An arginine, long, flexible and positively charged, stood at one end of a run of loop residues on the Rieske (2Fe-2S) protein from Desulfuromonadia. Those residues formed most of the site for a designed antibody Fv.

The target sequence was: MEKHPQTRRTFITTLAMLLASGGVLVRYLLPRTSRERRVLVRADITDIPVNGALVFKTERVALMRTENRFSALSLVCTHLGCTVNVTENSLACPCHGSIFDRQGAVIKGPAGRALSRLEWTEQDGIITVYRS

The starting Fv was: VH: EVQLQESGPSLVKPSQTLSLTCSVTGDSITSDSWSWIRKFPGNKLEYMGYIDPDGKTYYHPSLKSRISITRDTSKNQYYLQLNSVTTEDTATYYCARLSPGYWGQGTSVTVSS VL: DIVLTQSPATLSVTPGDSVSLSCRASQSIDDFLHWYQQKSHESPRLLIKYASTLASGIPSRFSGSGSGTDFTLSINSVETEDFGMYFCQQVYQHPYTFGGGTKLEIK

Predicted structure:
Amino acid sequence: MEKHPQTRRTFITTLAMLLASGGVLVRYLLPRTSRERRVLVRADITDIPVNGALVFKTERVALMRTENRFSALSLVCTHLGCTVNVTENSLACPCHGSIFDRQGAVIKGPAGRALSRLEWTEQDGIITVYRS
Amino acid sequence: EVQLQESGPSLVKPSQTLSLTCSVTGDSITSDSWSWIRKFPGNKLEYMGYIDPDGKTYYHPSLKSRISITRDTSKNQYYLQLNSVTTEDTATYYCARLSPGYWGQGTSVTVSS
Amino acid sequence: DIVLTQSPATLSVTPGDSVSLSCRASQSIDDFLHWYQQKSHESPRLLIKYASTLASGIPSRFSGSGSGTDFTLSINSVETEDFGMYFCQQVYQHPYTFGGGTKLEIK
């Protein structure tokens, strides 16, 4: 006389072990696609002057605006790392006199490379700028 | 309107110095950086260097030993000198403002004996 | 030095066609790329600055796109005055460099 309870108990425990193993396998085999982007600054679009800039001195970031087009520039001078000042029509490094245009291209050395562009997103009228 | 015009000889002998002038009107040469660019036969463009508002220069590394860019702010002109030319320096030479959009008409220079 | 590779070297089209010209950089240059047109016996004319911004006075049939290493100049409905040479230039870092050019010619 065979015992149905033993066969069913073995089935249930085997199924539980297979589900646990599959969960562990999925945990280790699924690619990790999510990465945490570090937020540098946030700003309301309405705080950014039209055809101007919003400057974050501590974070060394400028949010540039031309009409409704935006860009985020690092204010770290590509010569020796001084903080670049935003002026009326350009960006000027006070240390050795490098000048960059409003897009960050070099227009006067000694810097030889453009200012870094920073990644940014917009959601619900808020611009978020990320560390590169 | 900003205008640039190149002038200088169209023929230079090997081993001599090529000297060109760029005359600028409609802008001060102390308000921007000003470039020399050349186009070789076969349509290859080379950025040679510039002079900045303070009179400091940047030169392409391949030319650094024989190029000089200078200026005369009272005439609103800047200059190219290229020493020890060879036939490989045969090109059309352009002056241009570094803030983009303004180029001279170009001047054709042949280096030949 | 940052090498810019333009393709195709020659592109033969009929007026009214829409075309795309490619410029590829040997390293990322963000959007620090300009496009120029040069017709025979003329100086280069700025078409597009910073990859996608139309220069003043340039017809809206010209447009630019791309960032990083791959850039495209597009001409919607080529007109007879558009035939000539097209060059890209990087302004990301010294020395500034140009592409080898694409010749746009009538078929």
């Amino acid at each position: 006389m065979e015992k149905h309870p033993q066969t069913r108990r073995t089935f249930i425990t085997t199924l539980a072990m297979l589900l646990a193993s599959g969960g562990v396998l999925v945990r280790y085999l699924l690619p990790r696609t999510s990465r945490e982007r570090r937020v540098l600054v946030r700003a309301d679009i309405t705080d950014i002057p039209v055809n101007g800039a919003l400057v974050f001195k501590t974070e060394r970031v400028a949010l540039m605006r031309t009409e409704n087009r935006f860009s985020a520039l690092s204010l770290v001078c590509t010569h020796l790392g001084c903080t670049v000042n935003v002026t009326e029509n350009s960006l000027a490094c006070p240390c050795h006199g490098s000048i960059f245009d409003r897009q960050g291209a070099v227009i006067k050395g000694p810097a030889g490379r453009a200012l870094s562009r920073l990644e940014w997103t917009e959601q619900d009228g808020i611009i978020t700028v990320y560390r590169s | 309107e900003v205008q640039l015009q190149e002038s200088g000889p169209s023929l230079v002998k090997p081993s001599q110095t090529l000297s060109l002038t760029c005359s600028v009107t409609g802008d001060s040469i102390t308000s921007d950086s000003w470039s020399w660019i050349r186009k070789f036969p076969g349509n290859k463009l080379e950025y040679m260097g510039y002079i900045d508002p303070d009179g400091k220069t940047y030169y392409h590394p391949s030319l650094k030993s024989r190029i000089s860019i200078t200026r005369d702010t009272s005439k609103n002109q800047y200059y190219l000198q290229l020493n020890s030319v060879t036939t490989e320096d045969t090109a059309t030479y352009y002056c241009a403002r570094l803030s983009p959009g303004y180029w001279g008409q170009g001047t054709s220079v042949t280096v030949s004996s | 030095d940052i090498v810019l590779t333009q393709s195709p070297a020659t592109l033969s089209v009929t007026p009214g066609d829409s075309v795309s010209l490619s410029c590829r950089a040997s390293q990322s240059i963000d959007d620090f790329l300009h496009w120029y047109q040069q017709k025979s016996h003329e100086s280069p004319r700025l078409l597009i600055k910073y990859a996608s911004t139309l220069a003043s006075g340039i017809p809206s049939r010209f447009s630019g796109s791309g960032s990083g290493t791959d850039f495209t100049l597009s001409i919607n409905s080529v007109e007879t005055e558009d035939f000539g040479m097209y060059f890209c230039q990087q302004v990301y870092q010294h020395p500034y460099t140009f592409g080898g050019g694409t010749k746009l010619e009538i078929k």

All structures and binding verdicts here came from computation, not experiment. Antibody residues carry HC (heavy chain) or LC (light chain), target residues carry neither, and numbering runs sequentially along each chain. Each design was made from, and compared with, the best so far, called the incumbent.

The first design, HC L98F, was less likely to bind than the starting Fv, by the model. The leucine in CDR-H3 had rested against Ile107, whereas phenylalanine also reached Ala105 and Val106. Wider contact did not help, perhaps because a rigid ring fitted this small hydrophobic patch awkwardly. Leucine stayed.

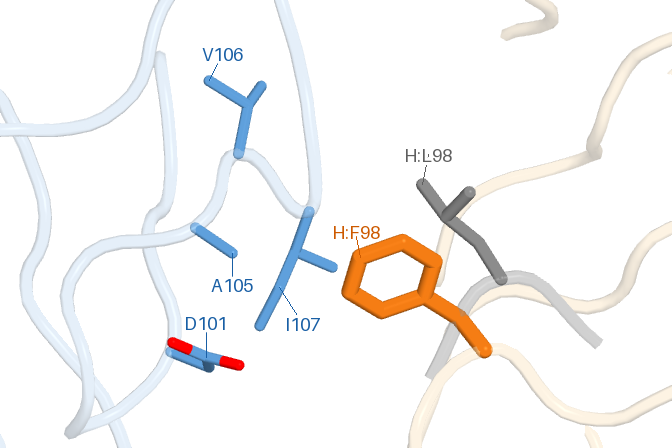
HC L98F is shown with the old side chain gray, the new one orange, and target Asp101, Ala105, Val106 and Ile107 blue. Throughout, dashed lines are the polar contacts of just the one model drawn; the text counts only contacts that most of the models share.

LC H94L raised the predicted likelihood of binding and gave a new incumbent. Histidine and leucine at this CDR-L3 position both lay against Gly112 and shared a main-chain hydrogen bond with it, while neighboring LC Gln93 lost its contact with Arg113 after the substitution. These contacts did not explain the gain.

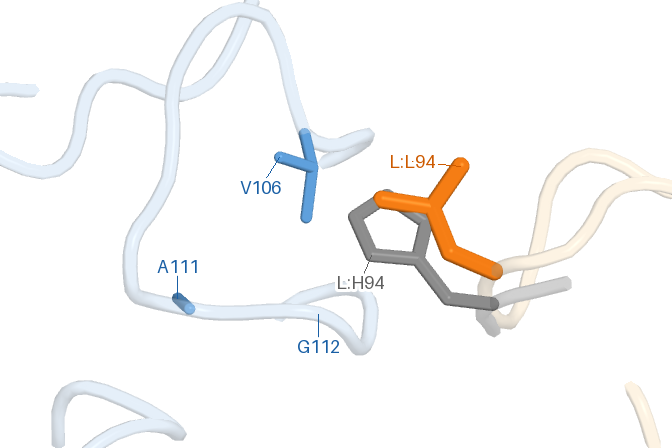
LC H94L is shown near target Val106, Ala111 and Gly112.

With LC Y92W, the model judged binding far less likely. The CDR-L3 tyrosine had touched Arg113 and Ala114, its backbone hydrogen-bonded to that of Ala114. The tryptophan design could not be placed reliably and was dropped; the larger ring may have disturbed that close approach of backbones.

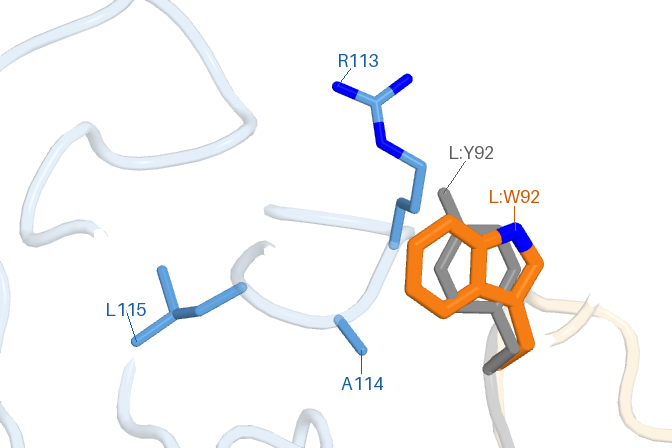
LC Y92W appears beside target Arg113, Ala114 and Leu115.

HC L98I and LC F32Y together made a design more likely to bind, by the model, and both were carried forward. HC Leu98 had no stable contact in the incumbent, but isoleucine settled against Ile107. In CDR-L1, LC Tyr32 kept the ring's contacts with Gln103, Gly104, Ala105, Ala114 and Arg117 and added hydrogen bonds to the backbone of Gln103 and Leu115. Loops often leave backbone groups free for a hydroxyl to engage. LC Asp30 also gained a hydrogen bond to the Arg117 backbone. This comparison alone could not divide the credit between the substitutions.

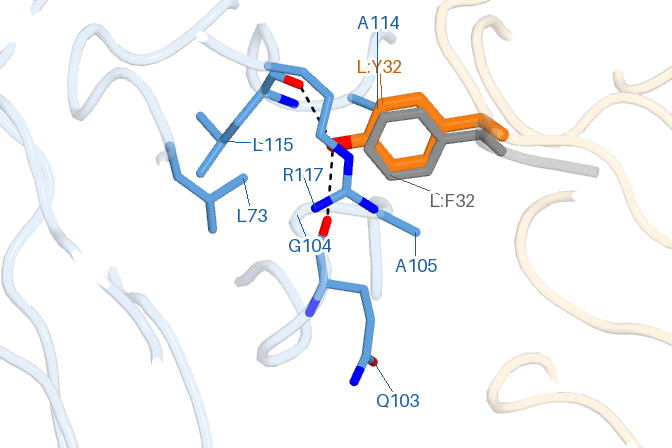
LC F32Y is drawn among target Gln103, Gly104, Ala105, Ala114, Leu115 and Arg117.

Pairing LC Y32F with LC Y50G lowered the modelled likelihood of binding, so the incumbent stood. Phenylalanine preserved the ring contacts but lost the hydrogen bonds to Gln103 and Leu115. In CDR-L2, LC Tyr50 had hydrogen-bonded to Asp101 and leaned on Gln103 and Ala105, whereas glycine made no lasting contact. Either loss could have mattered.

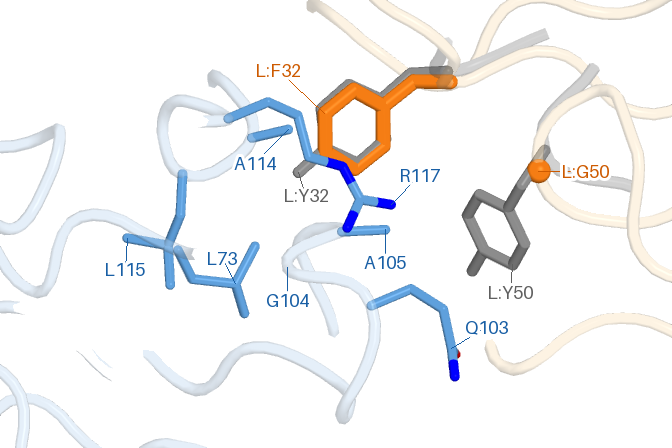
The LC Y32F and LC Y50G design is shown near target Gln103, Ala105 and Leu115.

LC D31N left the Fv about as likely to bind as before, by the model. The CDR-L1 aspartate had formed a salt bridge with Arg117; asparagine stayed against that residue and hydrogen-bonded to it instead. A neutral polar partner apparently served about as well as a charged one. The incumbent kept its aspartate.

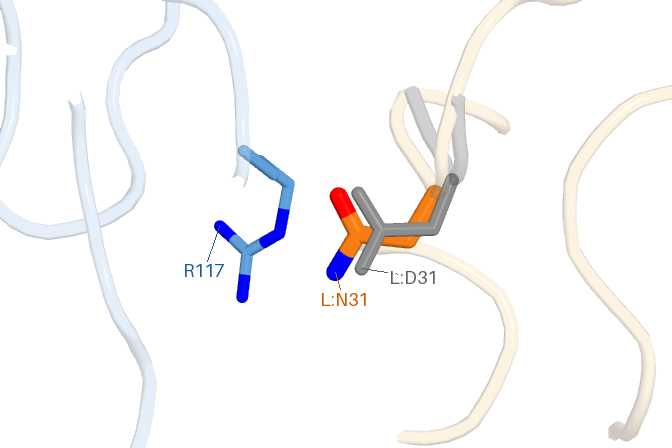
LC D31N is shown with target Arg117.

Next came the reversion LC L94H, which the model found far less likely to bind. Leucine had held against Gly112, but the histidine design yielded no trustworthy complex. Because histidine had made the same contacts in the starting Fv, the size of the loss was unexplained, although its direction agreed with the earlier comparison. Leucine was retained.

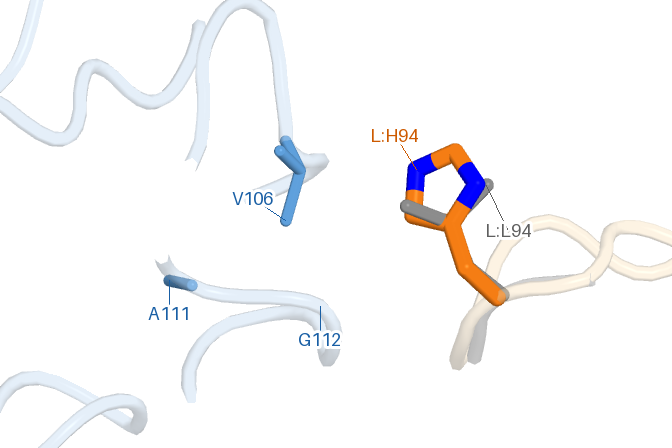
LC L94H, laid onto the earlier design's pose, appears near target Val106, Ala111 and Gly112.

The design carrying LC D30Y was more likely to bind, by the model, and became the incumbent. The CDR-L1 aspartate had touched Arg117 and hydrogen-bonded to its backbone. Tyrosine gave up that bond but lay across both Ser116 and Arg117, and LC Tyr92 picked up a contact with Ala114. A broad aromatic face can cover an arginine's long side chain, which plausibly outweighed the lost bond.

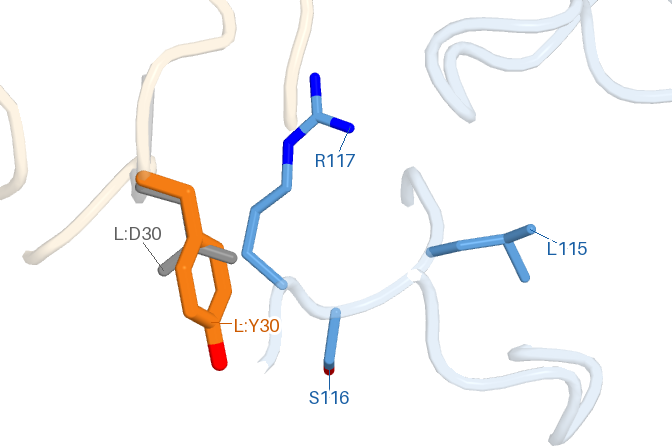
LC D30Y is drawn beside target Leu115, Ser116 and Arg117.

When HC S33Y was combined with HC I98V, predicted binding became far less likely, and neither was kept. The CDR-H1 serine had hydrogen-bonded to the backbone of Ile107 while HC Ile98 pressed on the same residue. No dependable arrangement emerged for the new pair. Tyrosine may have crowded the target loop, or valine may have fallen short of it.

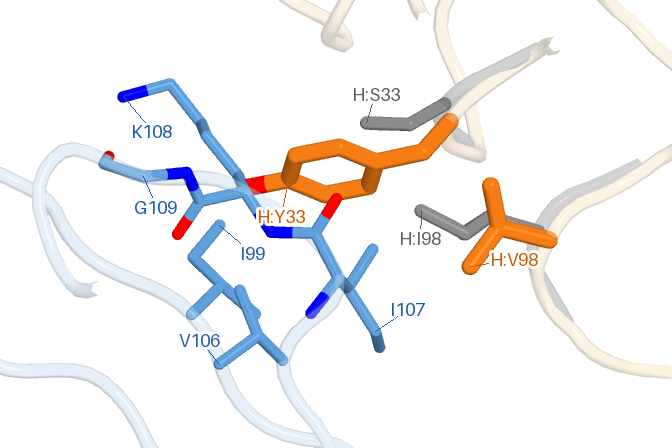
HC S33Y and HC I98V, laid onto the earlier design's pose, are shown near target Val106, Ile107 and Lys108.

HC D54Y with LC Y32F was also far less likely to bind, by the model, and was set aside. The new CDR-H2 tyrosine still touched Lys108 but could not replace the aspartate's salt bridge. LC Phe32 again lacked the hydrogen bonds to Gln103 and Leu115, and LC Tyr30 slipped off Ser116. Both chains had thus surrendered polar interactions.

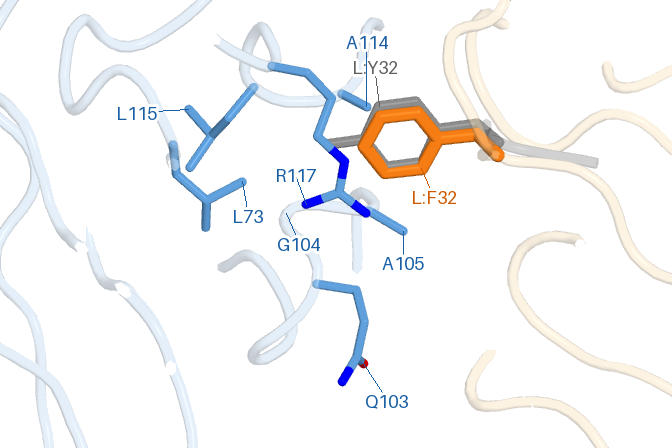
LC Y32F is shown among target Gln103, Ala105, Leu115 and Arg117.

For LC Y30D with LC L94Y, the computed likelihood of binding fell steeply, leaving the incumbent in place. Aspartate recovered its hydrogen bond to the Arg117 backbone but left Ser116, and LC Tyr92 no longer packed against Ala114. LC Tyr94 kept the Gly112 interactions, while HC Tyr58 gained contacts with Gly109 and Pro110. Undoing the earlier gain at LC position 30 probably explained part of the fall; the ring at LC position 94 may have added to it.

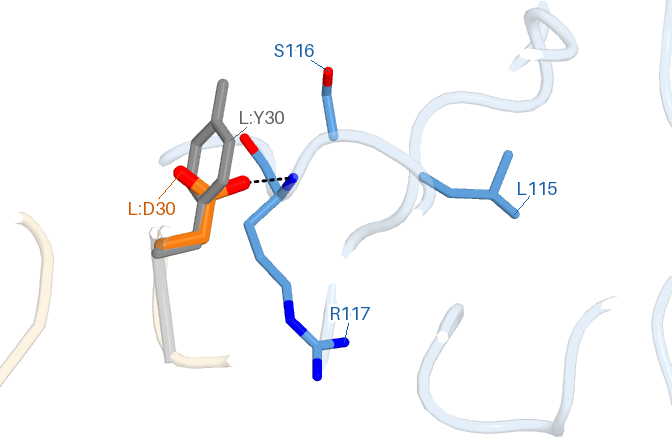
LC Y30D appears with target Leu115, Ser116 and Arg117.

HC Y50L and HC D52S, both in CDR-H2, produced a design that the model rated far less likely to bind. The tyrosine had hydrogen-bonded to the Gly109 backbone, and the aspartate had sat against Lys108. Leucine lacks a hydroxyl, and serine is short and uncharged, so either might have loosened this loop's hold, but there was no reliable structure to inspect. Both were discarded.

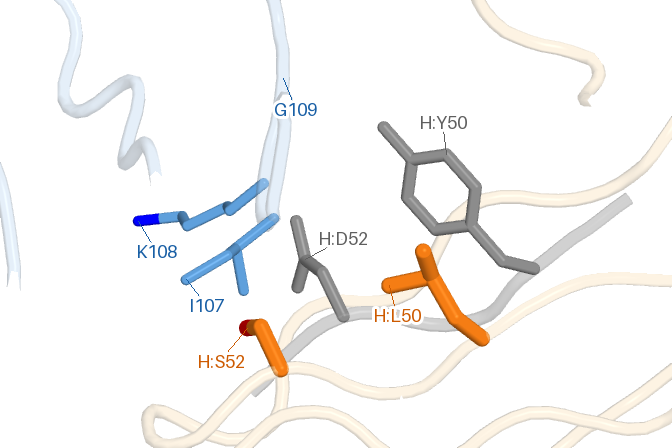
HC Y50L and HC D52S are drawn near target Ile107, Lys108 and Gly109.

Introducing LC D31Y with LC Y32W made binding far less likely in the model, and the pair was rejected. The original residues had supplied the salt bridge to Arg117 and the hydrogen bonds to Gln103 and Leu115. Their replacements gave no convincing placement, possibly because adjacent enlarged side chains overfilled the space.

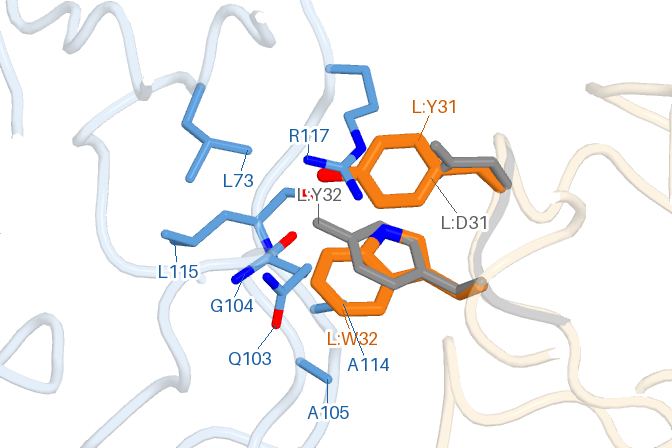
LC D31Y and LC Y32W, laid onto the earlier design's pose, appear near target Gln103, Leu115 and Arg117.

LC Y32F on its own was less likely to bind, by the model, so tyrosine remained. Phenylalanine covered much the same surface but made no hydrogen bonds to Gln103 or Leu115. This isolated the hydroxyl as useful. It also suggested that HC D54Y had contributed to the steeper fall when the two substitutions were combined.

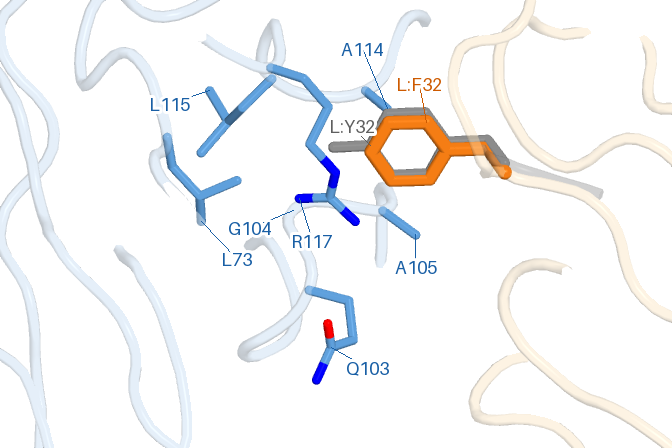
LC Y32F is drawn with target Gln103, Gly104, Ala105, Ala114, Leu115 and Arg117.

The best design overall therefore carried HC L98I, LC D30Y, LC F32Y and LC H94L. By the model, it was far more likely to bind than the starting Fv, and its interface was predicted with confidence.

Its sequence was: VH: EVQLQESGPSLVKPSQTLSLTCSVTGDSITSDSWSWIRKFPGNKLEYMGYIDPDGKTYYHPSLKSRISITRDTSKNQYYLQLNSVTTEDTATYYCARISPGYWGQGTSVTVSS VL: DIVLTQSPATLSVTPGDSVSLSCRASQSIYDYLHWYQQKSHESPRLLIKYASTLASGIPSRFSGSGSGTDFTLSINSVETEDFGMYFCQQVYQLPYTFGGGTKLEIK

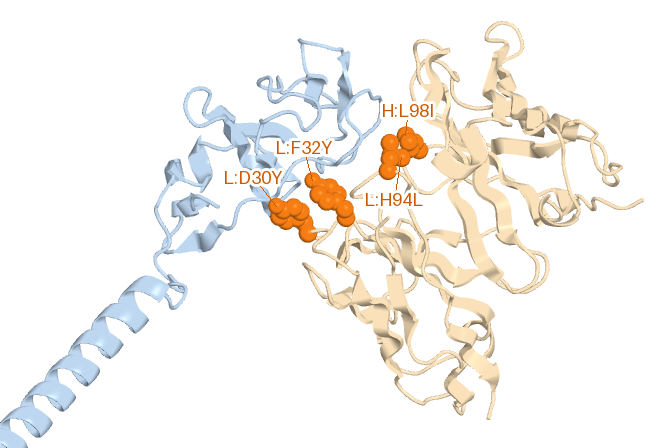
The whole final complex is shown with the target pale blue, the binder pale orange, and side chains that differ from the start as orange spheres.

The predictions favored a binder that engaged the backbone of the target's loops while covering nearby side chains. The clearest preferences were tyrosine at LC 32, to hydrogen-bond with Gln103 and Leu115; tyrosine at LC 30, across Ser116 and Arg117; and leucine over histidine at LC 94, beside Gly112. LC 31 accepted either aspartate or asparagine opposite Arg117.

With less certainty, since the evidence came from paired substitutions, the predictions favored HC Ile98 and a small, polar HC Ser33 at Ile107, acidic HC Asp52 and HC Asp54 at Lys108, HC Tyr50 at Gly109, and LC Tyr50 at Asp101. They counted against removing those polar partners and against extra bulk, notably phenylalanine at HC 98, tryptophan at LC 92, and enlarging LC 31 and LC 32 together.